A binder for this site on a DUF4920 domain-containing protein from Alteromonadaceae faced a mixed chemical problem: aromatic side chains lay in loops among lysines and acidic residues, so nonpolar surface had to be covered without stranding the neighbouring charges.

Target sequence: MKKLISCSIILSALISSHSFALSDTLRLSEPVVKNAISETFGQALNTSLEKVTIAELANDSSKHLGKPFQVETKIAKVCQKKGCFFIAQQDEHVLRVSFKDYGFFIPTDSSGKTVLLAGELIQKEMSQQQAAHFTDDLQTESAAIRPGIVYEIVATSVQIPLS

Starting design, an 82-residue minibinder: NEMADVFERFIELLENGGYVYRFQLRFARSFLARMQAGEQFSQHDVDRMEAFLDDMAPAIEGDKEAQRVMERFIELFEAANQ

The two are predicted to dock like this:
Amino acid sequence: MKKLISCSIILSALISSHSFALSDTLRLSEPVVKNAISETFGQALNTSLEKVTIAELANDSSKHLGKPFQVETKIAKVCQKKGCFFIAQQDEHVLRVSFKDYGFFIPTDSSGKTVLLAGELIQKEMSQQQAAHFTDDLQTESAAIRPGIVYEIVATSVQIPLS
Amino acid sequence: NEMADVFERFIELLENGGYVYRFQLRFARSFLARMQAGEQFSQHDVDRMEAFLDDMAPAIEGDKEAQRVMERFIELFEAANQ
Repeated sequence: MKKLISCSIILSALISSHSFALSDTLRLSEPVVKNAISETFGQALNTSLEKVTIAELANDSSKHLGKPFQVETKIAKVCQKKGCFFIAQQDEHVLRVSFKDYGFFIPTDSSGKTVLLAGELIQKEMSQQQAAHFTDDLQTESAAIRPGIVYEIVATSVQIPLS
Repeated sequence: NEMADVFERFIELLENGGYVYRFQLRFARSFLARMQAGEQFSQHDVDRMEAFLDDMAPAIEGDKEAQRVMERFIELFEAANQ
């Protein structure tokens, strides 16, 4: 009777054989804006927001709390369950990016892309159980998510290039 | 309706236990109001609720009452949204 908490949702939905299938891609949300070069998820991107970098957010986190911004970032890893969060990275700096109000998901094959997002920074306490759970969702051996007092981006908009 | 009542109890346990951030509580209360109004939920709504519950599972580890109420809600929600 395990239904809503299961992390093994999609492999069975692709029961037809594929000549070169490694994993399934999920696209649980439709973009709110789509053109020839990109898809935007969540809200249309507010380009008037203060531009910052992942390094600035990571190095000066408390300064940015509660202040909307836009940031360009590489997506290092995406949650493989539903695309419900990703890891933003610039050099050695990493931040978990979640989505406001569970409002949208991004494609689970978005890793490696450089995206533009709008959001805010929050501070949270990450338990060992939460860190382990989210690491499992990434399906990676990387310890990108650690317990303790952490900062996280809550995004309202993510613009993802098509290529 | 029973599903809304159980979810309302779950929200109370989450808030009293300090397991949720403001945006999570906002989501939960908005969804509760929709349940109380008898709204039929889209697959996107179901996916959002599943993501929320997935976040709550590790947050409530060690709270047997919250876990029991969440499990009951999942039963009712799955039955209603087959």

At the start, binder helices 2 and 3 surrounded target Tyr102, while acidic side chains on helix 3 paired with target Lys81 and Lys82. Each mutant was built on the current lead and compared with it. All structures and outcomes were computed predictions, untested by experiment.

## Mutant 1: Y21F

For Y21F, the predicted outcome was a loss of affinity. Binder Tyr21, in a loop, had rested against target Lys124 and hydrogen-bonded to the backbone of Glu125. Phenylalanine lacks the hydroxyl, which may have mattered, but the mutant could not be placed reliably on the target.

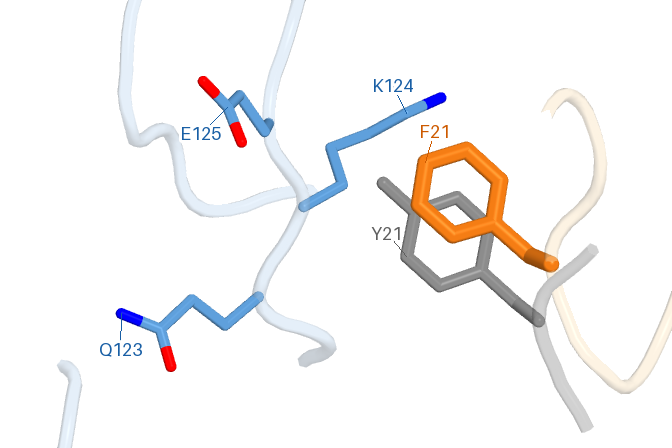
Y21F beside target Lys124 and Glu125, with the old side chain gray, the new one orange and target residues blue. Only one of the repeated predictions is pictured each time, with dashes for its possible hydrogen bonds; the discussion ignores those that don't recur across predictions.

## Mutant 2: H44F

For predicted binding, H44F was inconsequential. Binder His44, on helix 3, had only grazed target Leu28, Ser29, Gly103 and Phe105. The new ring settled against Phe105, but this contact apparently added little, and the mutation was not kept.

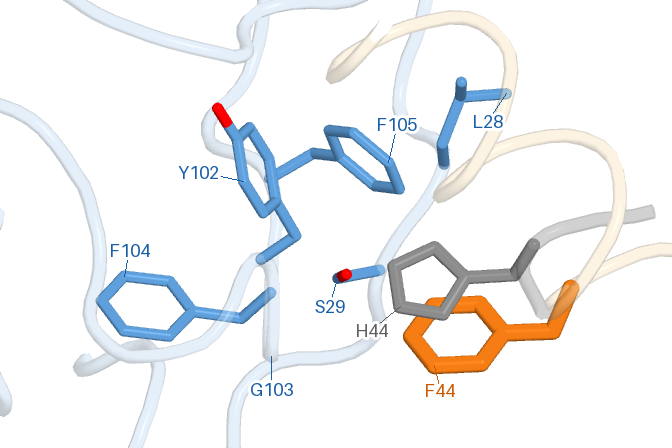
H44F near target Leu28, Ser29 and Phe105.

## Mutant 3: D55V+P58L

D55V+P58L appeared to leave computed affinity much lower. On binder helix 3, Asp55 had hydrogen-bonded to target Tyr102, and Pro58 had fitted against target Gln129, Gln130 and His133. No dependable binding mode emerged. Either the lost hydrogen bond or the bulkier leucine could have been responsible.

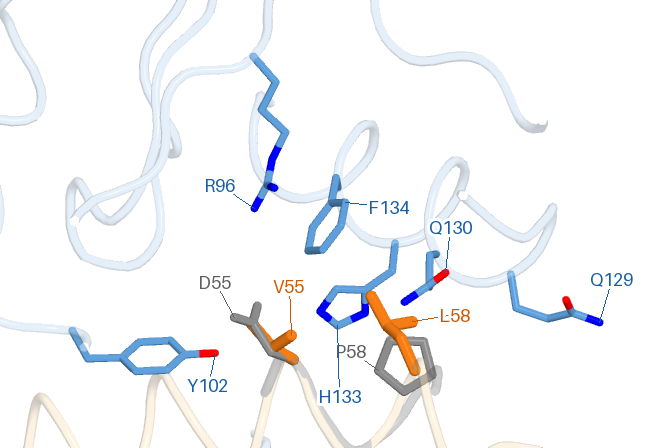
D55V+P58L laid onto the earlier pose, with target Tyr102, Gln129, Gln130 and His133.

## Mutant 4: Y21N+F77M

Y21N+F77M was expected to raise affinity greatly, and this mutant became the current lead. Binder Asn21 lay against target Ile122 in place of the tyrosine's contacts with Lys124 and Glu125. The binder shifted, its Arg22 forming a salt bridge with target Glu120 and its Phe23 reaching target Lys100 and Glu120. Position 77, on binder helix 4, made no lasting target contact before or after. The closer engagement of helix 2 may explain the gain, but neither mutation was tested alone.

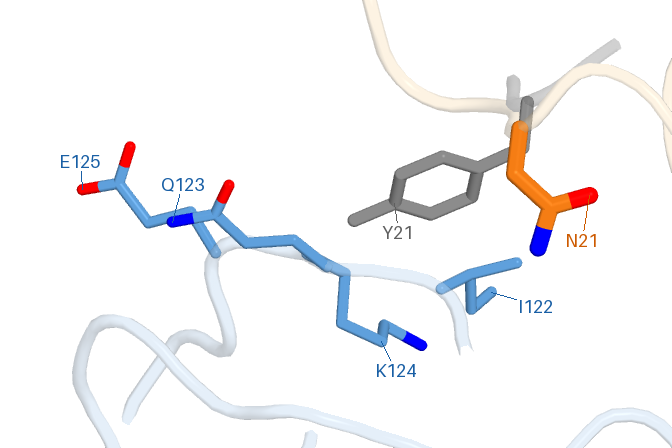
Y21N beside target Ile122, Lys124 and Glu125.

## Mutant 5: N21F

Introducing N21F sharply lowered predicted affinity. Binder Asn21 had touched target Ile122, whereas the mutant had no well-defined placement. Phenylalanine had now fared worse than both tyrosine and asparagine, suggesting that this loop position preferred a polar group.

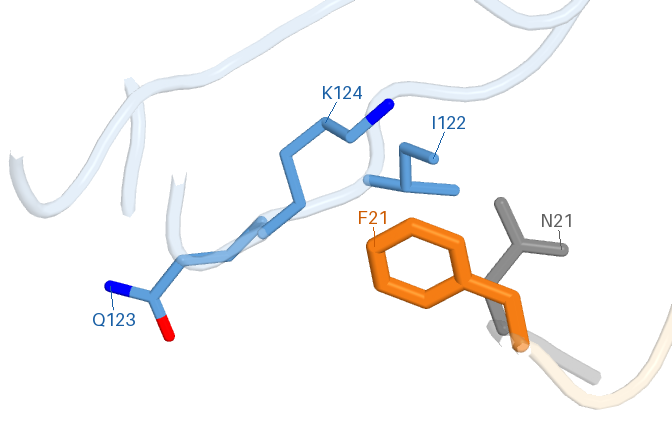
N21F near target Ile122, Gln123 and Lys124.

## Mutant 6: D47F

Carrying D47F, the binder was predicted to bind far better than the current lead, and replaced it. Asp47, on binder helix 3, had formed a salt bridge with target Lys82 and touched Phe105. Phe47 gave up the charge pair but lay against target Leu28, Lys82 and Phe105. As the binder moved, its His44 gained contact with target Ser29 and its Asn21 left target Ile122. A leucine, an aromatic ring and the hydrocarbon stem of a lysine probably suited phenylalanine better than a carboxylate, which is costly to remove from water.

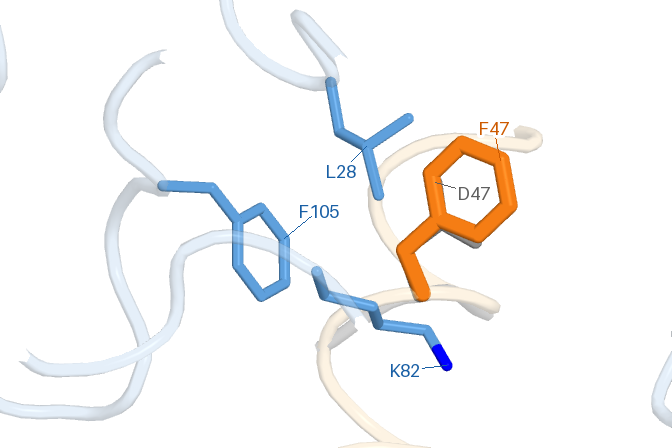
D47F among target Leu28, Lys82 and Phe105.

## Mutant 7: E61A

For E61A, the prediction was essentially no change in affinity. Binder Glu61, in a loop, had leaned on target Gln129, which alanine scarcely reached in the shifted complex. That contact seemed dispensable, and the current lead stood.

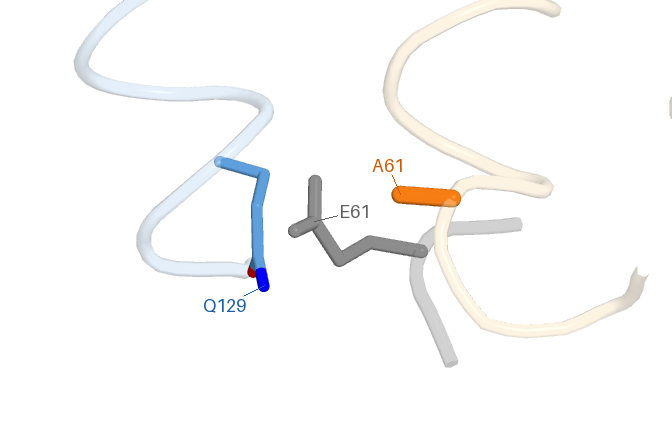
E61A next to target Gln129.

## Mutant 8: R48E

For modelled binding, R48E was very harmful. Arg48, on binder helix 3, had donated hydrogen bonds to the backbone of target Asp101 and Tyr102. Glutamate retained contact with target Tyr102 and Phe105, but the hydrogen bonds disappeared and the binder moved. A carboxylate cannot donate to backbone carbonyls, and it may also have been repelled by Asp101.

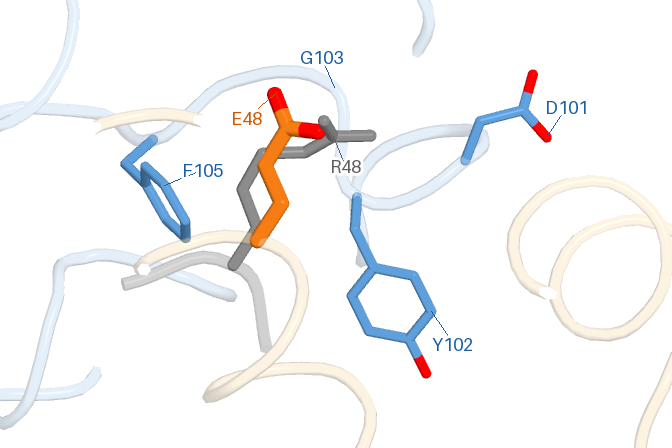
R48E with target Asp101, Tyr102 and Phe105.

## Mutant 9: F23M

F23M seemed to leave predicted affinity about where it was. Phe23, on binder helix 2, had covered target Lys100, Glu120 and Val154, while methionine met Lys100 and Asp101. The accompanying shift separated binder Arg22 from target Glu120 and binder Phe27 from target Asp101. These contacts were apparently replaceable, but the mutation was not adopted.

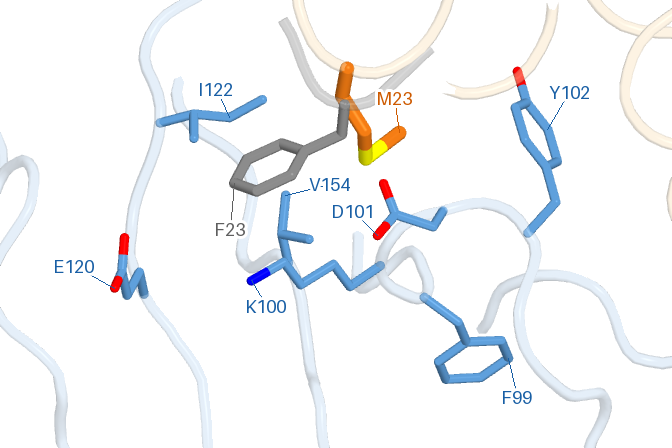
F23M among target Lys100, Asp101, Glu120 and Val154.

## Mutant 10: E78R

E78R was expected to leave affinity roughly intact. Glu78, on binder helix 4, had only brushed target Ile10, and arginine found no consistent partner. The position was probably too peripheral for charge to matter, and glutamate was retained.

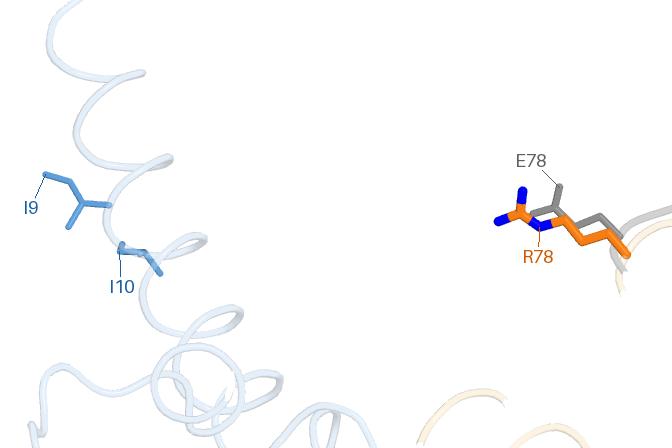
E78R near target Ile9 and Ile10.

## Mutant 11: Q24W+F47E

Introducing Q24W+F47E greatly lowered computed affinity. Gln24, on binder helix 2, had hydrogen-bonded to target Tyr102, and binder Phe47 had covered target Leu28, Lys82 and Phe105. The mutant's position on the target was uncertain. Crowding by tryptophan and a charge on a largely nonpolar patch were both plausible causes and could not be separated.

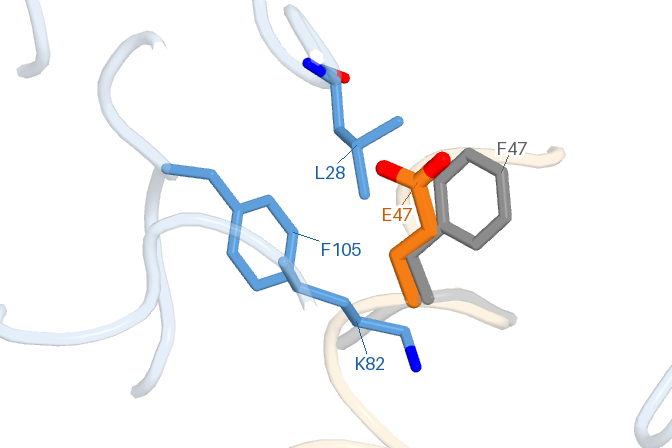
F47E laid onto the earlier pose, with target Leu28, Lys82 and Phe105.

## Mutant 12: E50F

With E50F, the binder was predicted to bind far worse than the current lead. Glu50, on binder helix 3, had touched target Ile9 and formed a salt bridge with Lys82. Phenylalanine hardly reached that lysine, and binder Phe47 also lost hold of it as the complex rearranged. With Asp47 already gone, Glu50 may have been needed to balance the lysine's charge.

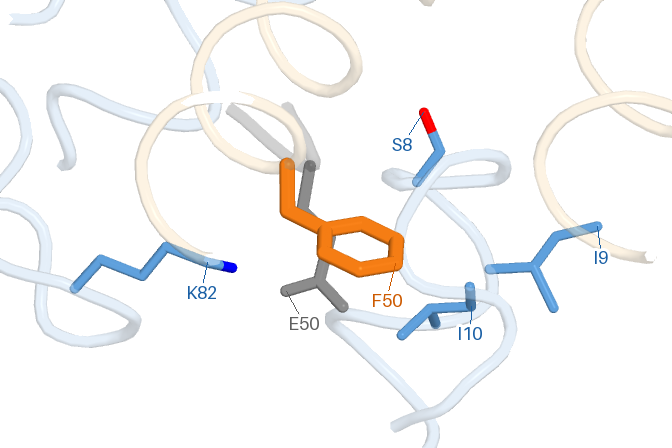
E50F beside target Ile9 and Lys82.

## Mutant 13: F47V

The predicted outcome of F47V was a loss of affinity. Valine still contacted target Leu28, Lys82 and Phe105, but the binder shifted, parting its His44 from Phe105 and loosening the fit of its Glu50 against Lys82. The smaller, branched side chain probably filled the patch less well.

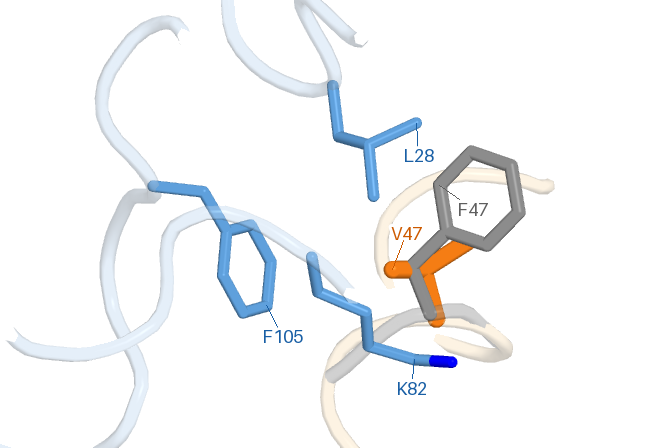
F47V among target Leu28, Lys82 and Phe105.

## Mutant 14: A80L

For computed binding, A80L made little difference. Neither alanine nor leucine at this position on binder helix 4 kept contact with the target, so the added bulk presumably had nothing to cover. It was not carried forward.

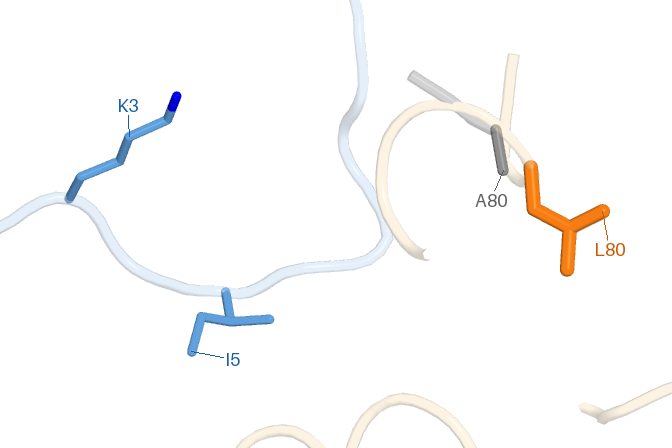
A80L with target Lys3 and Ile5.

## Mutant 15: N1Y+F47G

N1Y+F47G appeared to leave predicted affinity far lower. The binder's first residue had no regular target partner in either form. Gly47 lost target Leu28 and only skimmed Lys82 and Phe105, and new contacts of binder Asn21 and Phe23 with target Ile122 did not compensate. Trading the ring for flexible glycine was the likelier cause, although it was not isolated.

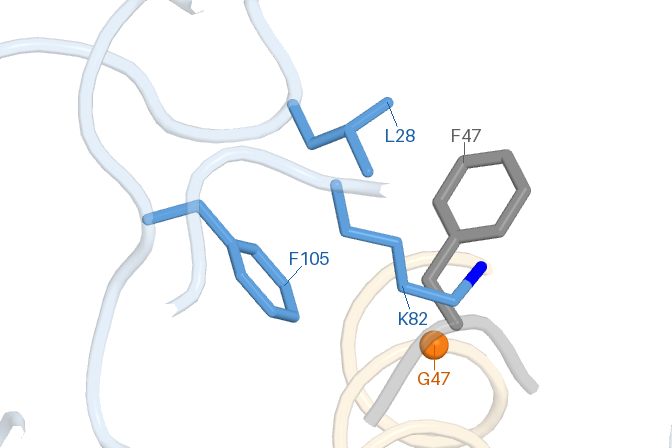
F47G with target Leu28, Lys82 and Phe105.

## Mutant 16: R26Y

R26Y was expected to leave affinity much the same. Arg26, on binder helix 2, had formed a salt bridge with target Asp101 while lying near the like charge of Lys100. Tyrosine simply rested on Asp101. Losing an attraction and a repulsion together may have evened out, and arginine was kept.

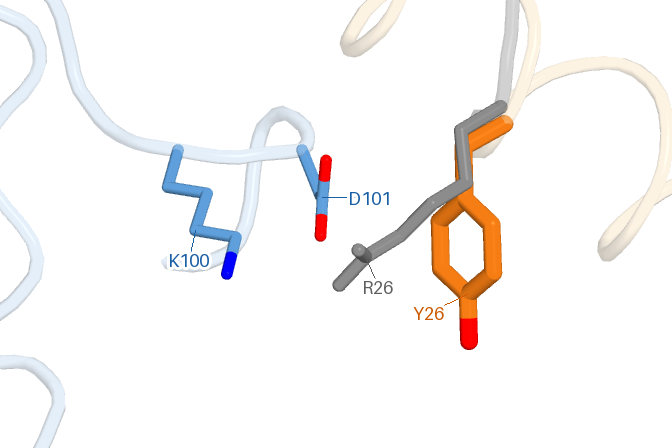
R26Y beside target Lys100 and Asp101.

## Mutant 17: F47P

Introducing F47P lowered modelled affinity severely. Proline touched target Lys82 and Phe105 but not Leu28. Binder His44 lost its contacts with target Ser29 and Phe105, including a hydrogen bond to the serine, although binder Glu78 gained target Ile10. Besides covering less surface, proline lacks a backbone NH and may have distorted helix 3.

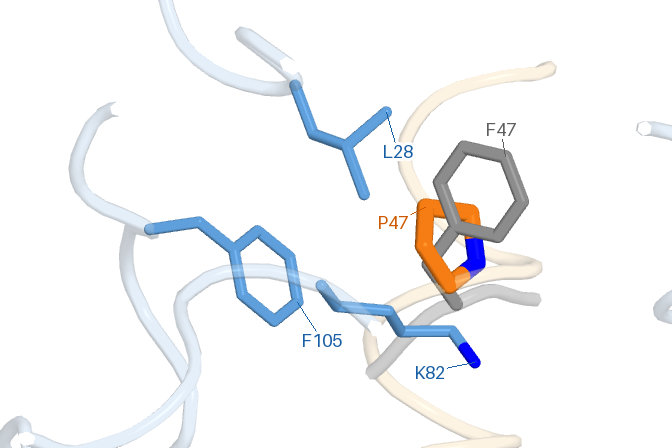
F47P with target Leu28, Lys82 and Phe105.

## Mutant 18: A79E

Carrying A79E, the binder was predicted to bind like the current lead. This position on binder helix 4 made no sustained target contact with either residue, so the new charge probably stayed in solvent. The mutation was set aside.

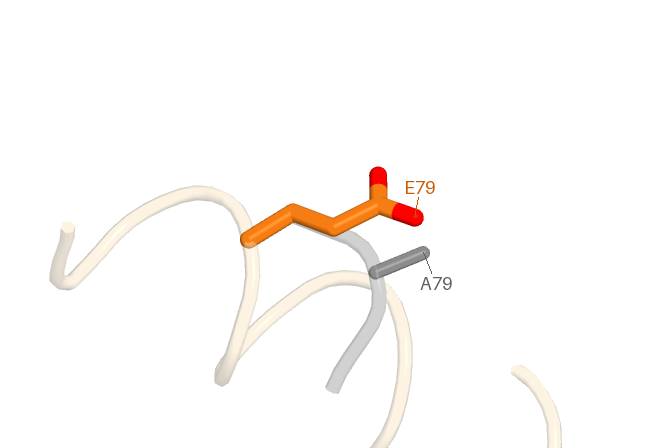
A79E, with no target residue close enough to be drawn.

## Final design and target preferences

The best design overall was mutant 6, carrying Y21N+D47F+F77M, which was predicted to bind far better than the starting design.

Final sequence: NEMADVFERFIELLENGGYVNRFQLRFARSFLARMQAGEQFSQHDVFRMEAFLDDMAPAIEGDKEAQRVMERFIELMEAANQ

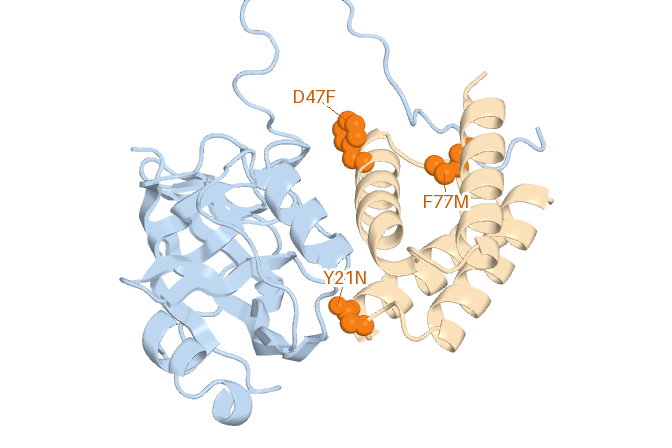
The final complex, with the target pale blue, the binder pale orange and the side chains of Y21N+D47F+F77M as orange spheres.

The predictions favored an interface carried mainly by binder helix 3: a large aromatic residue at 47 against target Leu28, Lys82 and Phe105, arginine at 48 to bond with the backbone of target Asp101 and Tyr102, and an acid at 50 to pair with target Lys82. They also favored a polar residue at binder position 21, where asparagine arrived together with Met77. The case for keeping binder Gln24 and Asp55 as hydrogen-bond partners of target Tyr102, and binder Pro58 against the target helix, rested only on double mutants.

Binder positions 23, 26, 44, 61 and 78 to 80 each tolerated the one substitution tried, without predicted gain. The changes to avoid were a small or acidic residue or proline at 47, charge reversal at 48, and phenylalanine at 21 or 50. Trading a salt bridge for a ring was favored where a nonpolar patch could receive it and the target lysine kept another acidic partner.